The target was an acetyltransferase-like protein from Pseudomonadota.

Target sequence: MTHNFEIRKATPRDENSVRLCAEDAYEQYVAAIGKKPAPMVADFGSLIASGSVYVAAETDAELIGFIVFYQKDDHFMLENVAVRSSAAGKGVGKRLITFCEEKAKQAGAKRIKLYTNEKMSENLSIYPHLGYQETDRKTEDGFNRVFFEKSL

Starting minibinder sequence: SRQERDYEEASRVVKRMERRFGGQFSPELREELERLLRLVRDEGDQDALTELIWILHDFFNARQQ

Structure prediction before any mutation:
Amino acid sequence: MTHNFEIRKATPRDENSVRLCAEDAYEQYVAAIGKKPAPMVADFGSLIASGSVYVAAETDAELIGFIVFYQKDDHFMLENVAVRSSAAGKGVGKRLITFCEEKAKQAGAKRIKLYTNEKMSENLSIYPHLGYQETDRKTEDGFNRVFFEKSL
Amino acid sequence: SRQERDYEEASRVVKRMERRFGGQFSPELREELERLLRLVRDEGDQDALTELIWILHDFFNARQQ
Repeated sequence: MTHNFEIRKATPRDENSVRLCAEDAYEQYVAAIGKKPAPMVADFGSLIASGSVYVAAETDAELIGFIVFYQKDDHFMLENVAVRSSAAGKGVGKRLITFCEEKAKQAGAKRIKLYTNEKMSENLSIYPHLGYQETDRKTEDGFNRVFFEKSL
Repeated sequence: SRQERDYEEASRVVKRMERRFGGQFSPELREELERLLRLVRDEGDQDALTELIWILHDFFNARQQ
């Protein structure tokens, strides 16, 4: 029988594992961007302490993914989602994002917002098919960002 | 048509995924990608398209700054 992974709130013990997962997942973009993407250098300790981080974990194994989201006013901000390359294609991202969407509905939020870099053309194709609609494009601190939201 | 655009877009992204990550694909994953693409192309299967998009999401790890 294949074991399922579980999604649980991250604890301080998870900080290093979350950072390693982010590094593994985002390494592919360093050359294209010319610097480390923000998720690779995020202050995960603070994010975990605020209760914003959930991890996907297999029994007796390293973390295979994580998601960072938090509530702002009438919406959730989906700040980060990552799946380890070794676990890609196994439904981990679907469960993480679905978990975020269900938490947002339970909290009475009206929508989820996110953004991605314009150069990540795959993400620009992926999120519309997941029900996210592009709402804006902005250059912020030299980064060209594309903003999306999904109504709940 | 929307069905044709969805297939062409998905196929393009799958080809990019194969170029970048193809060495990591199990035979099972290759068969599933081919199956899902055929369902989208031949039947306009929206559930298959959605499943394909979730697979693509895992590989591209969608969120950046």

All structures and outcomes here were computed by a predictive model, not measured in an experiment.

## Trial 1: Q65→E

Q65→E, at the binder's C-terminus, was predicted to be harmless. Like glutamine, glutamate lay against target A38 and F143. It formed a salt bridge with target R145, while its backbone hydrogen bond moved from R145 to target N117, and binder F21 lost contact with target Q28. The new charge pair brought no net advantage, so the starting design remained the running best.

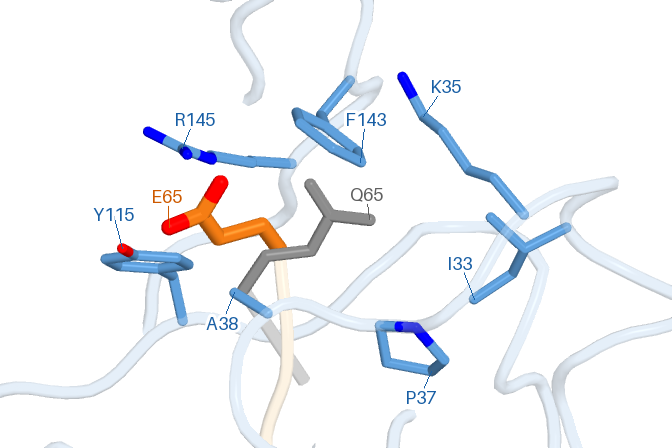
Q65→E, with the old side chain in gray, the new one in orange, and target residues including A38, F143 and R145 in blue. The close-ups each come from a single predicted structure, whose polar contacts are dashed; some don't hold up in repeat predictions, and the text doesn't count them.

## Trial 2: I55→N/Q64→M

I55→N/Q64→M, in the binder's third helix and the tail that follows it, gave a predicted loss. Both original residues had only grazed the target, I55 at G89 and Q64 around P39 and Y115. The variant could not be placed reliably, so the contacts did not explain the loss or single out either mutation. Neither was kept.

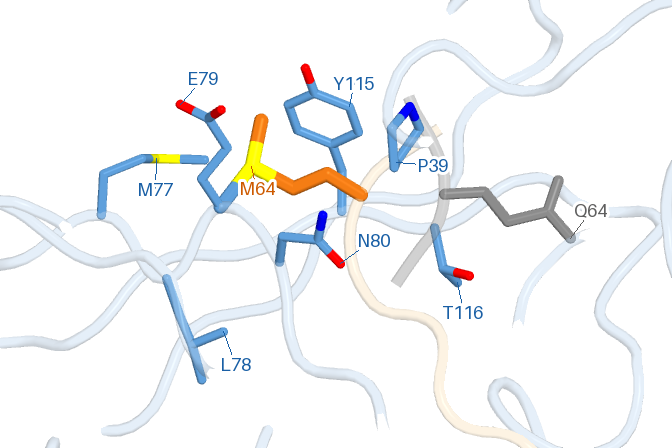
Q64→M, shown with target P39, E79, N80 and Y115.

## Trial 3: I53→Y

With I53→Y in the third helix, predicted affinity rose. Isoleucine had rested on I126, H129 and L130 of a target helix, and tyrosine kept I126 and H129. Binder H57 now reached target L130, while binder R63 and Q65 gained contacts with target Y115. An aromatic ring may suit this partly nonpolar surface, although the benefit could also have come from the adjustments elsewhere. The variant became the running best.

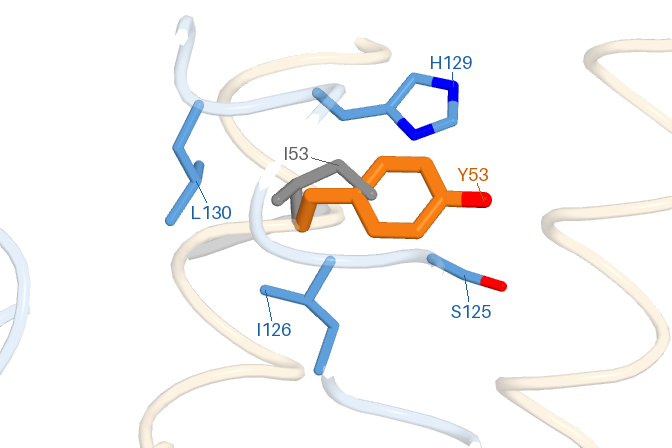
I53→Y beside target S125, I126, H129 and L130.

## Trial 4: Q64→F

The tail mutation Q64→F left predicted affinity about level. Phenylalanine preserved glutamine's contacts with target P39 and Y115, and exchanged a hydrogen bond to the target's E79 backbone for packing against E79 and N80. Binder R63 and Q65 lost their new contacts with target Y115. These changes may have offset one another, and the running best stayed as it was.

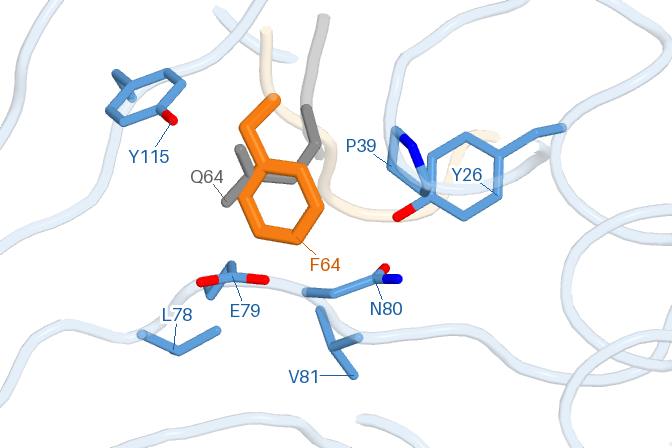
Q64→F among target P39, E79, N80 and Y115.

## Trial 5: R63→A

R63→A, also in the tail, was predicted to be helpful. Arginine had hydrogen-bonded to the backbone of target E79 and Y115, whereas alanine settled against target Y26, P39 and M120. Binder N61 also gained contact with target Y26, though binder Q64 left target P39. Removing a long, charged side chain probably let the tail sit more comfortably, even at the price of hydrogen bonds. The mutation joined I53→Y in the running best.

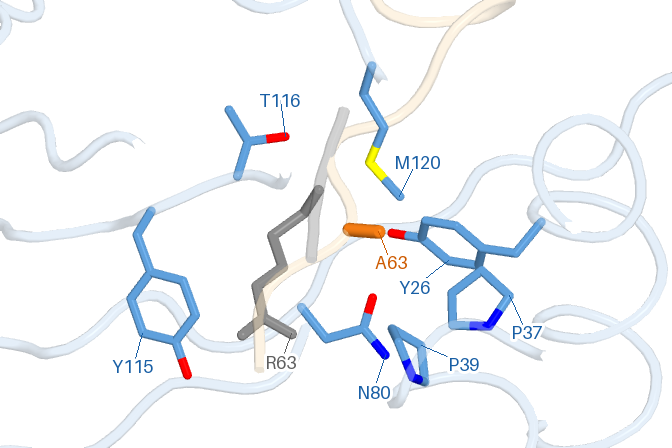
R63→A with target Y26, P39, Y115 and M120.

## Trial 6: Q64→A

Q64→A, at the next tail position, produced neither a predicted gain nor a loss. Glutamine had lain against target E79 and Y115. Alanine touched target E79 and N80 and made a backbone-to-backbone hydrogen bond with Y115. Binder A62 reached target M120, but binder N61 and A62 lost backbone hydrogen bonds. The tail seemed able to rearrange around a smaller residue, and the mutation was not adopted.

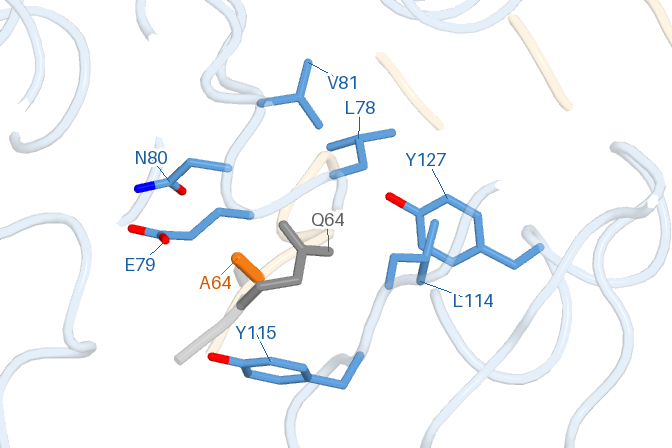
Q64→A near target E79, N80 and Y115.

## Trial 7: D58→K

D58→K, in the third helix, caused a large predicted loss. Aspartate had nestled against target V83, A88 and G89 and hydrogen-bonded to the target backbone at G89, K90, G91 and G93. Where a glycine-rich loop enters a helix, as here, backbone NH groups often cradle a negative charge. Lysine is longer and positive, so it probably could not use this site. The variant had no dependable modelled position and was discarded.

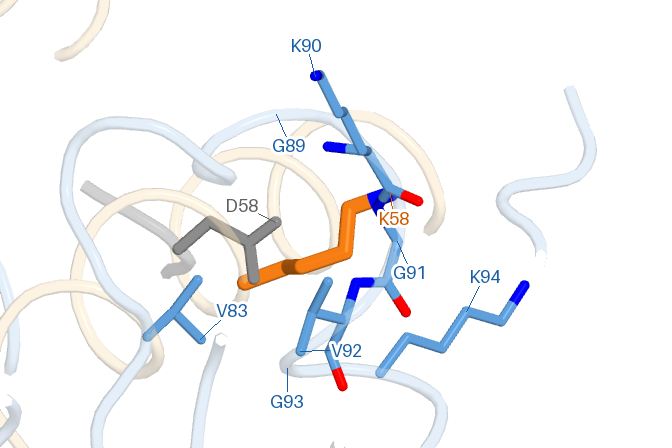
D58→K, with the variant laid onto the earlier design's pose, beside target V83 and G89 through K94.

## Trial 8: F59→V

After F59→V, near the end of the third helix, predicted affinity fell sharply. Phenylalanine had leaned on target A88, with its backbone hydrogen-bonded to target Q28. Valine lost that packing, and the bond shifted to target Y29. Although new contacts appeared elsewhere, binder W54 left target G93 and binder H57 left target V81. Valine is smaller and less suited to helices, and may have unsettled this whole segment. F59 was retained.

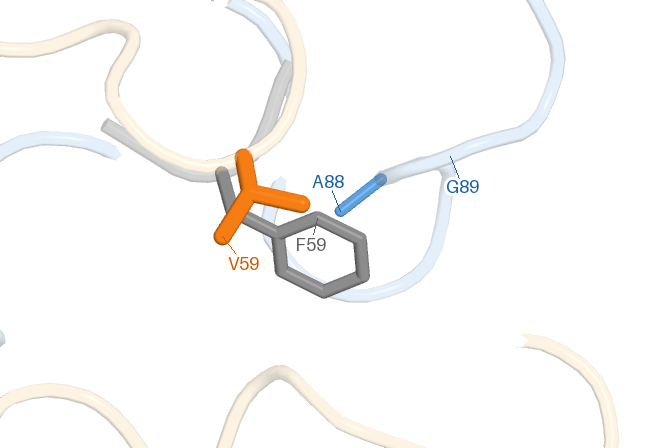
F59→V next to target A88 and G89.

## Trial 9: N61→E

N61→E, at the start of the tail, was predicted to be harmful. Glutamate preserved asparagine's hydrogen bonds with target V83 and N123 and its contact with A82, but touched target V81 in place of Y26. Binder A63 also slipped off target P39. The extra length or the charge may have fitted this spot poorly, and the running best kept its asparagine.

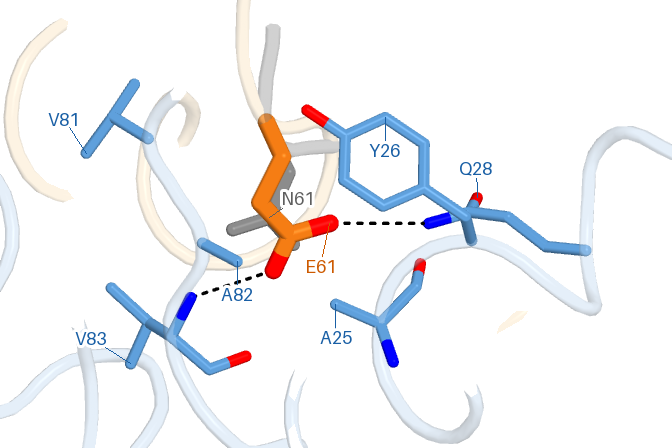
N61→E among target Y26, V81, A82 and V83.

## Trial 10: V13→E

In the first helix, V13→E made little difference to predicted affinity. Valine's contact with target E122 gave way to a hydrogen bond from glutamate to target S125, and binder N61 picked up target A25. This looked like an even trade at a tolerant position. The running best was unchanged.

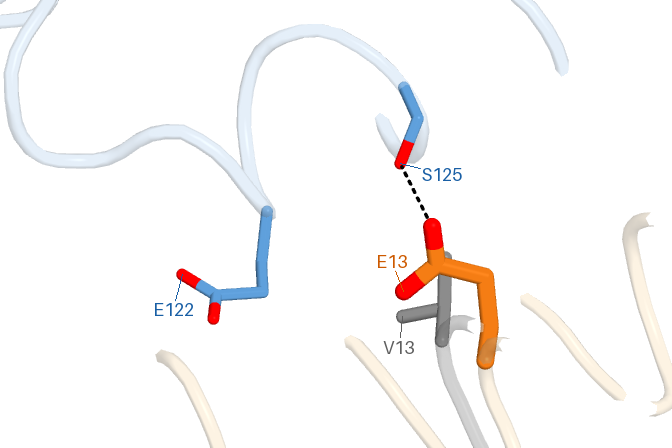
V13→E with target E122 and S125.

## Trial 11: D58→Y

D58→Y, back in the third helix, was predicted to be very harmful. No reliable arrangement of the complex emerged, so tyrosine's contacts could not be read. A bulky, neutral ring would be a poor substitute for the compact carboxylate that had bonded to the target's glycine-rich loop. The result suggested that lysine's positive charge had not been the only problem, and aspartate stayed.

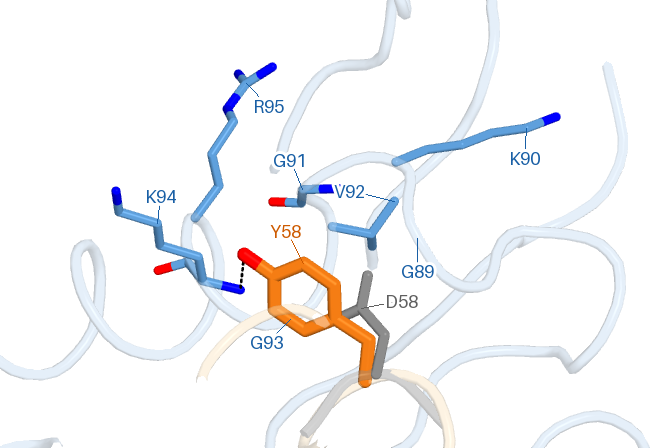
D58→Y beside the target stretch from G89 to R95.

## Trial 12: D58→E/F60→D

The third-helix pair D58→E/F60→D brought a large predicted loss. E58 still hydrogen-bonded to the target's glycine-rich loop. F60, however, had packed against target E122 and I126, and D60 gave this up while placing a negative charge near E122. Binder W54 and H57 also lost some packing. Removing the ring and adding repulsion was a plausible cause, but the longer acid at position 58 could have contributed too. Both mutations were dropped.

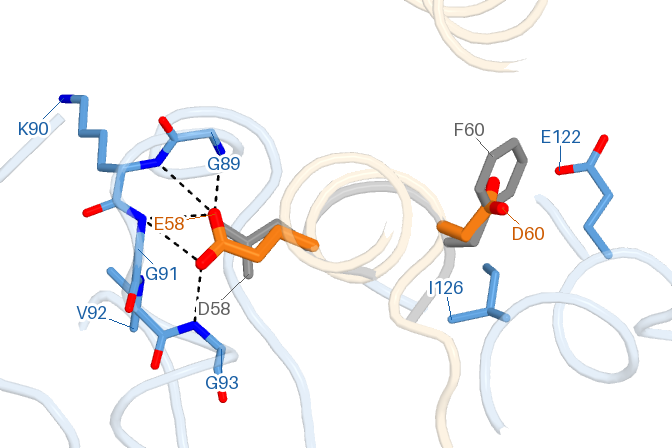
D58→E/F60→D with target G89 through G93, E122 and I126.

## Trial 13: D58→A/A62→K

With D58→A/A62→K, spanning the third helix and tail, predicted affinity fell steeply. The variant could not be positioned with confidence. Alanine lacks the carboxylate that had held the target loop, and lysine added bulk and charge where binder A62 had sat against target Y127. The loss was consistent with the earlier mutations of D58, although the effect of lysine could not be separated out. The running best stood.

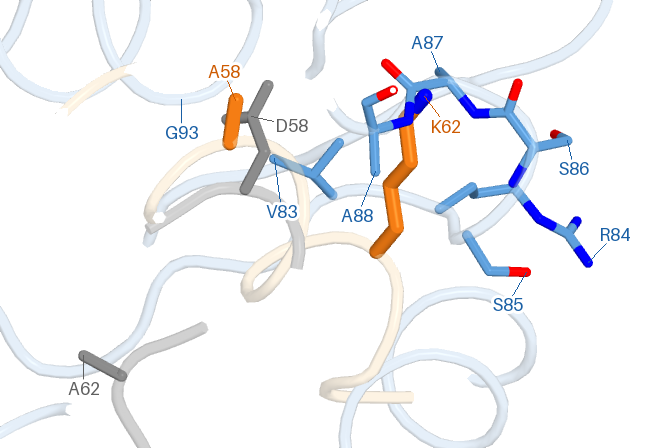
D58→A/A62→K, with the variant laid onto the earlier design's pose, near target V83 through A88 and G93.

## Trial 14: R16→E/A62→G

R16→E/A62→G, in the first helix and tail, yielded a predicted gain. Like arginine, E16 touched target E122, though it now brought like charges together. G62 kept the backbone hydrogen bond to target Y26 and lost alanine's contact with target Y127. Elsewhere, binder A63 gained a backbone hydrogen bond to target Y26, and binder E9 and R20 settled against target S125 and Q28, respectively.

Glycine's flexibility may have eased the tail into place, but the direct contacts did not explain the gain, and neither mutation was tested alone. Both entered the running best.

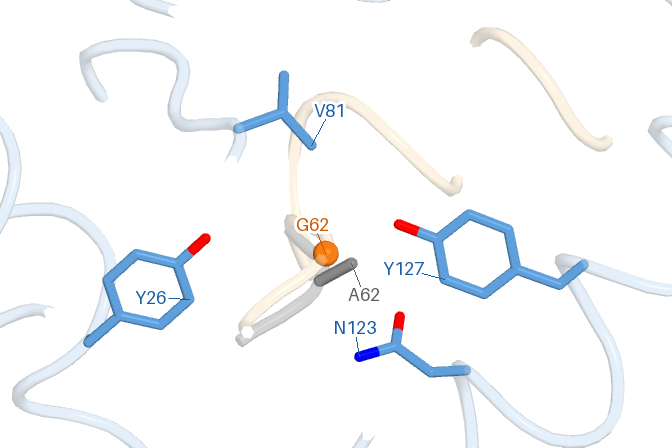
A62→G with target Y26, V81, N123 and Y127.

## Trial 15: Q64→A

Q64→A, now in the glycine-containing tail, was predicted to be harmless. Glutamine had touched and hydrogen-bonded to target E79 and Y115. Alanine again lay against target E79 and N80 and paired its backbone with that of Y115. Matching results in two backgrounds suggested that the glutamine side chain was dispensable, but with no improvement the mutation was not carried forward.

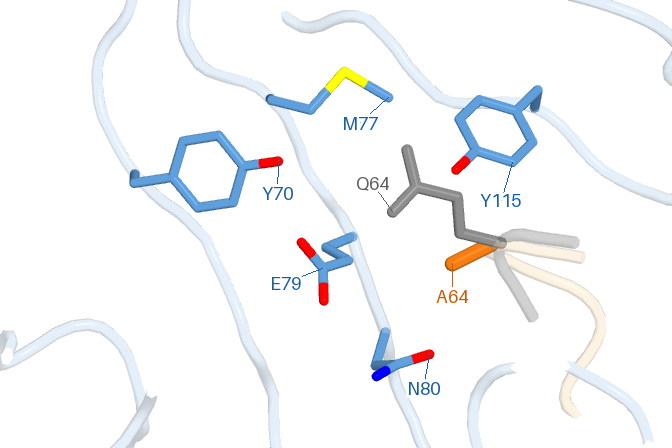
Q64→A beside target M77, E79, N80 and Y115.

## Trial 16: W54→Q/H57→F

W54→Q/H57→F, on neighboring turns of the third helix, lowered predicted affinity. Tryptophan had covered target G93, K94, I97 and L130, of which glutamine reached only K94. Phenylalanine kept histidine's packing and added target G93, but could not hydrogen-bond to target Y127. The salt bridge between binder E51 and target K94 also disappeared. Lost nonpolar coverage, lost polar bonds or both may have been responsible, and the pair was not kept.

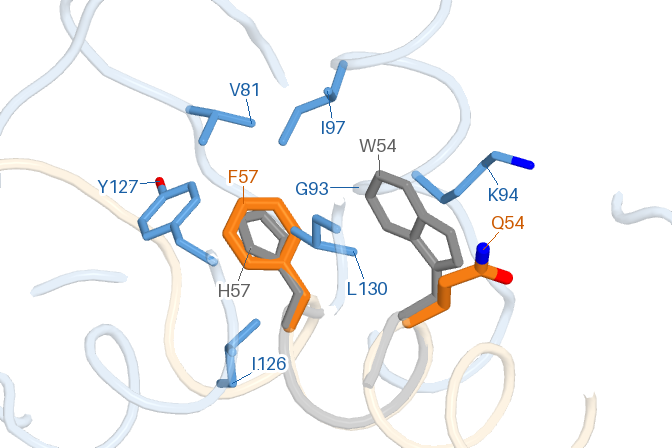
W54→Q/H57→F among target G93, K94, I97, Y127 and L130.

## What the predictions favored

The best design overall came from trial 14 and carried R16→E/I53→Y/A62→G/R63→A, a large predicted gain over the start.

Final sequence: SRQERDYEEASRVVKEMERRFGGQFSPELREELERLLRLVRDEGDQDALTELYWILHDFFNGAQQ

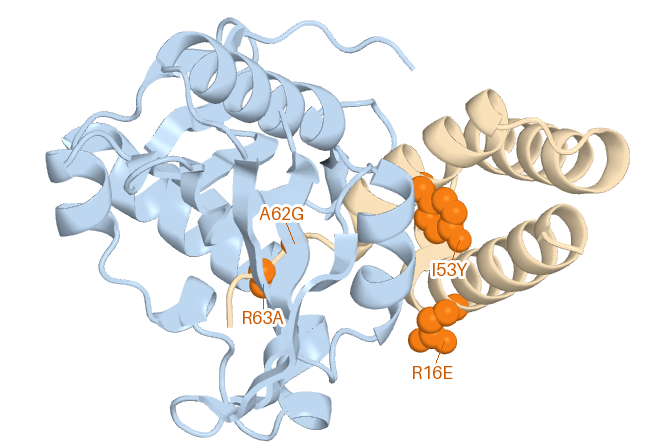
The whole final complex, with the target in pale blue, the binder in pale orange, and side chains that differ from the start as orange spheres.

The binder's third helix and tail carried most of the modelled interface. The clearest preference was for aspartate at binder position 58, facing the backbone of the target's glycine-rich loop. Every variant that replaced it, alone or in a pair, suffered a large predicted loss. Around it, the predictions favored aromatic side chains: tyrosine at 53 against target I126 and H129, and phenylalanine at 59 against target A88. They also supported keeping binder W54 and F60 for their packing and H57 for its hydrogen bond, though these were changed only in pairs.

In the tail, the predictions favored small, neutral residues: asparagine at 61, alanine at 63 and, with the caveat that it arrived alongside R16→E, glycine at 62. Binder positions 13, 64 and 65 tolerated the single mutations tried without benefiting from them. The changes to avoid were removing the aspartate, replacing the third helix's aromatic rings with smaller or polar side chains, and putting long, charged residues at 61 or 63, where the tail lay close against the target.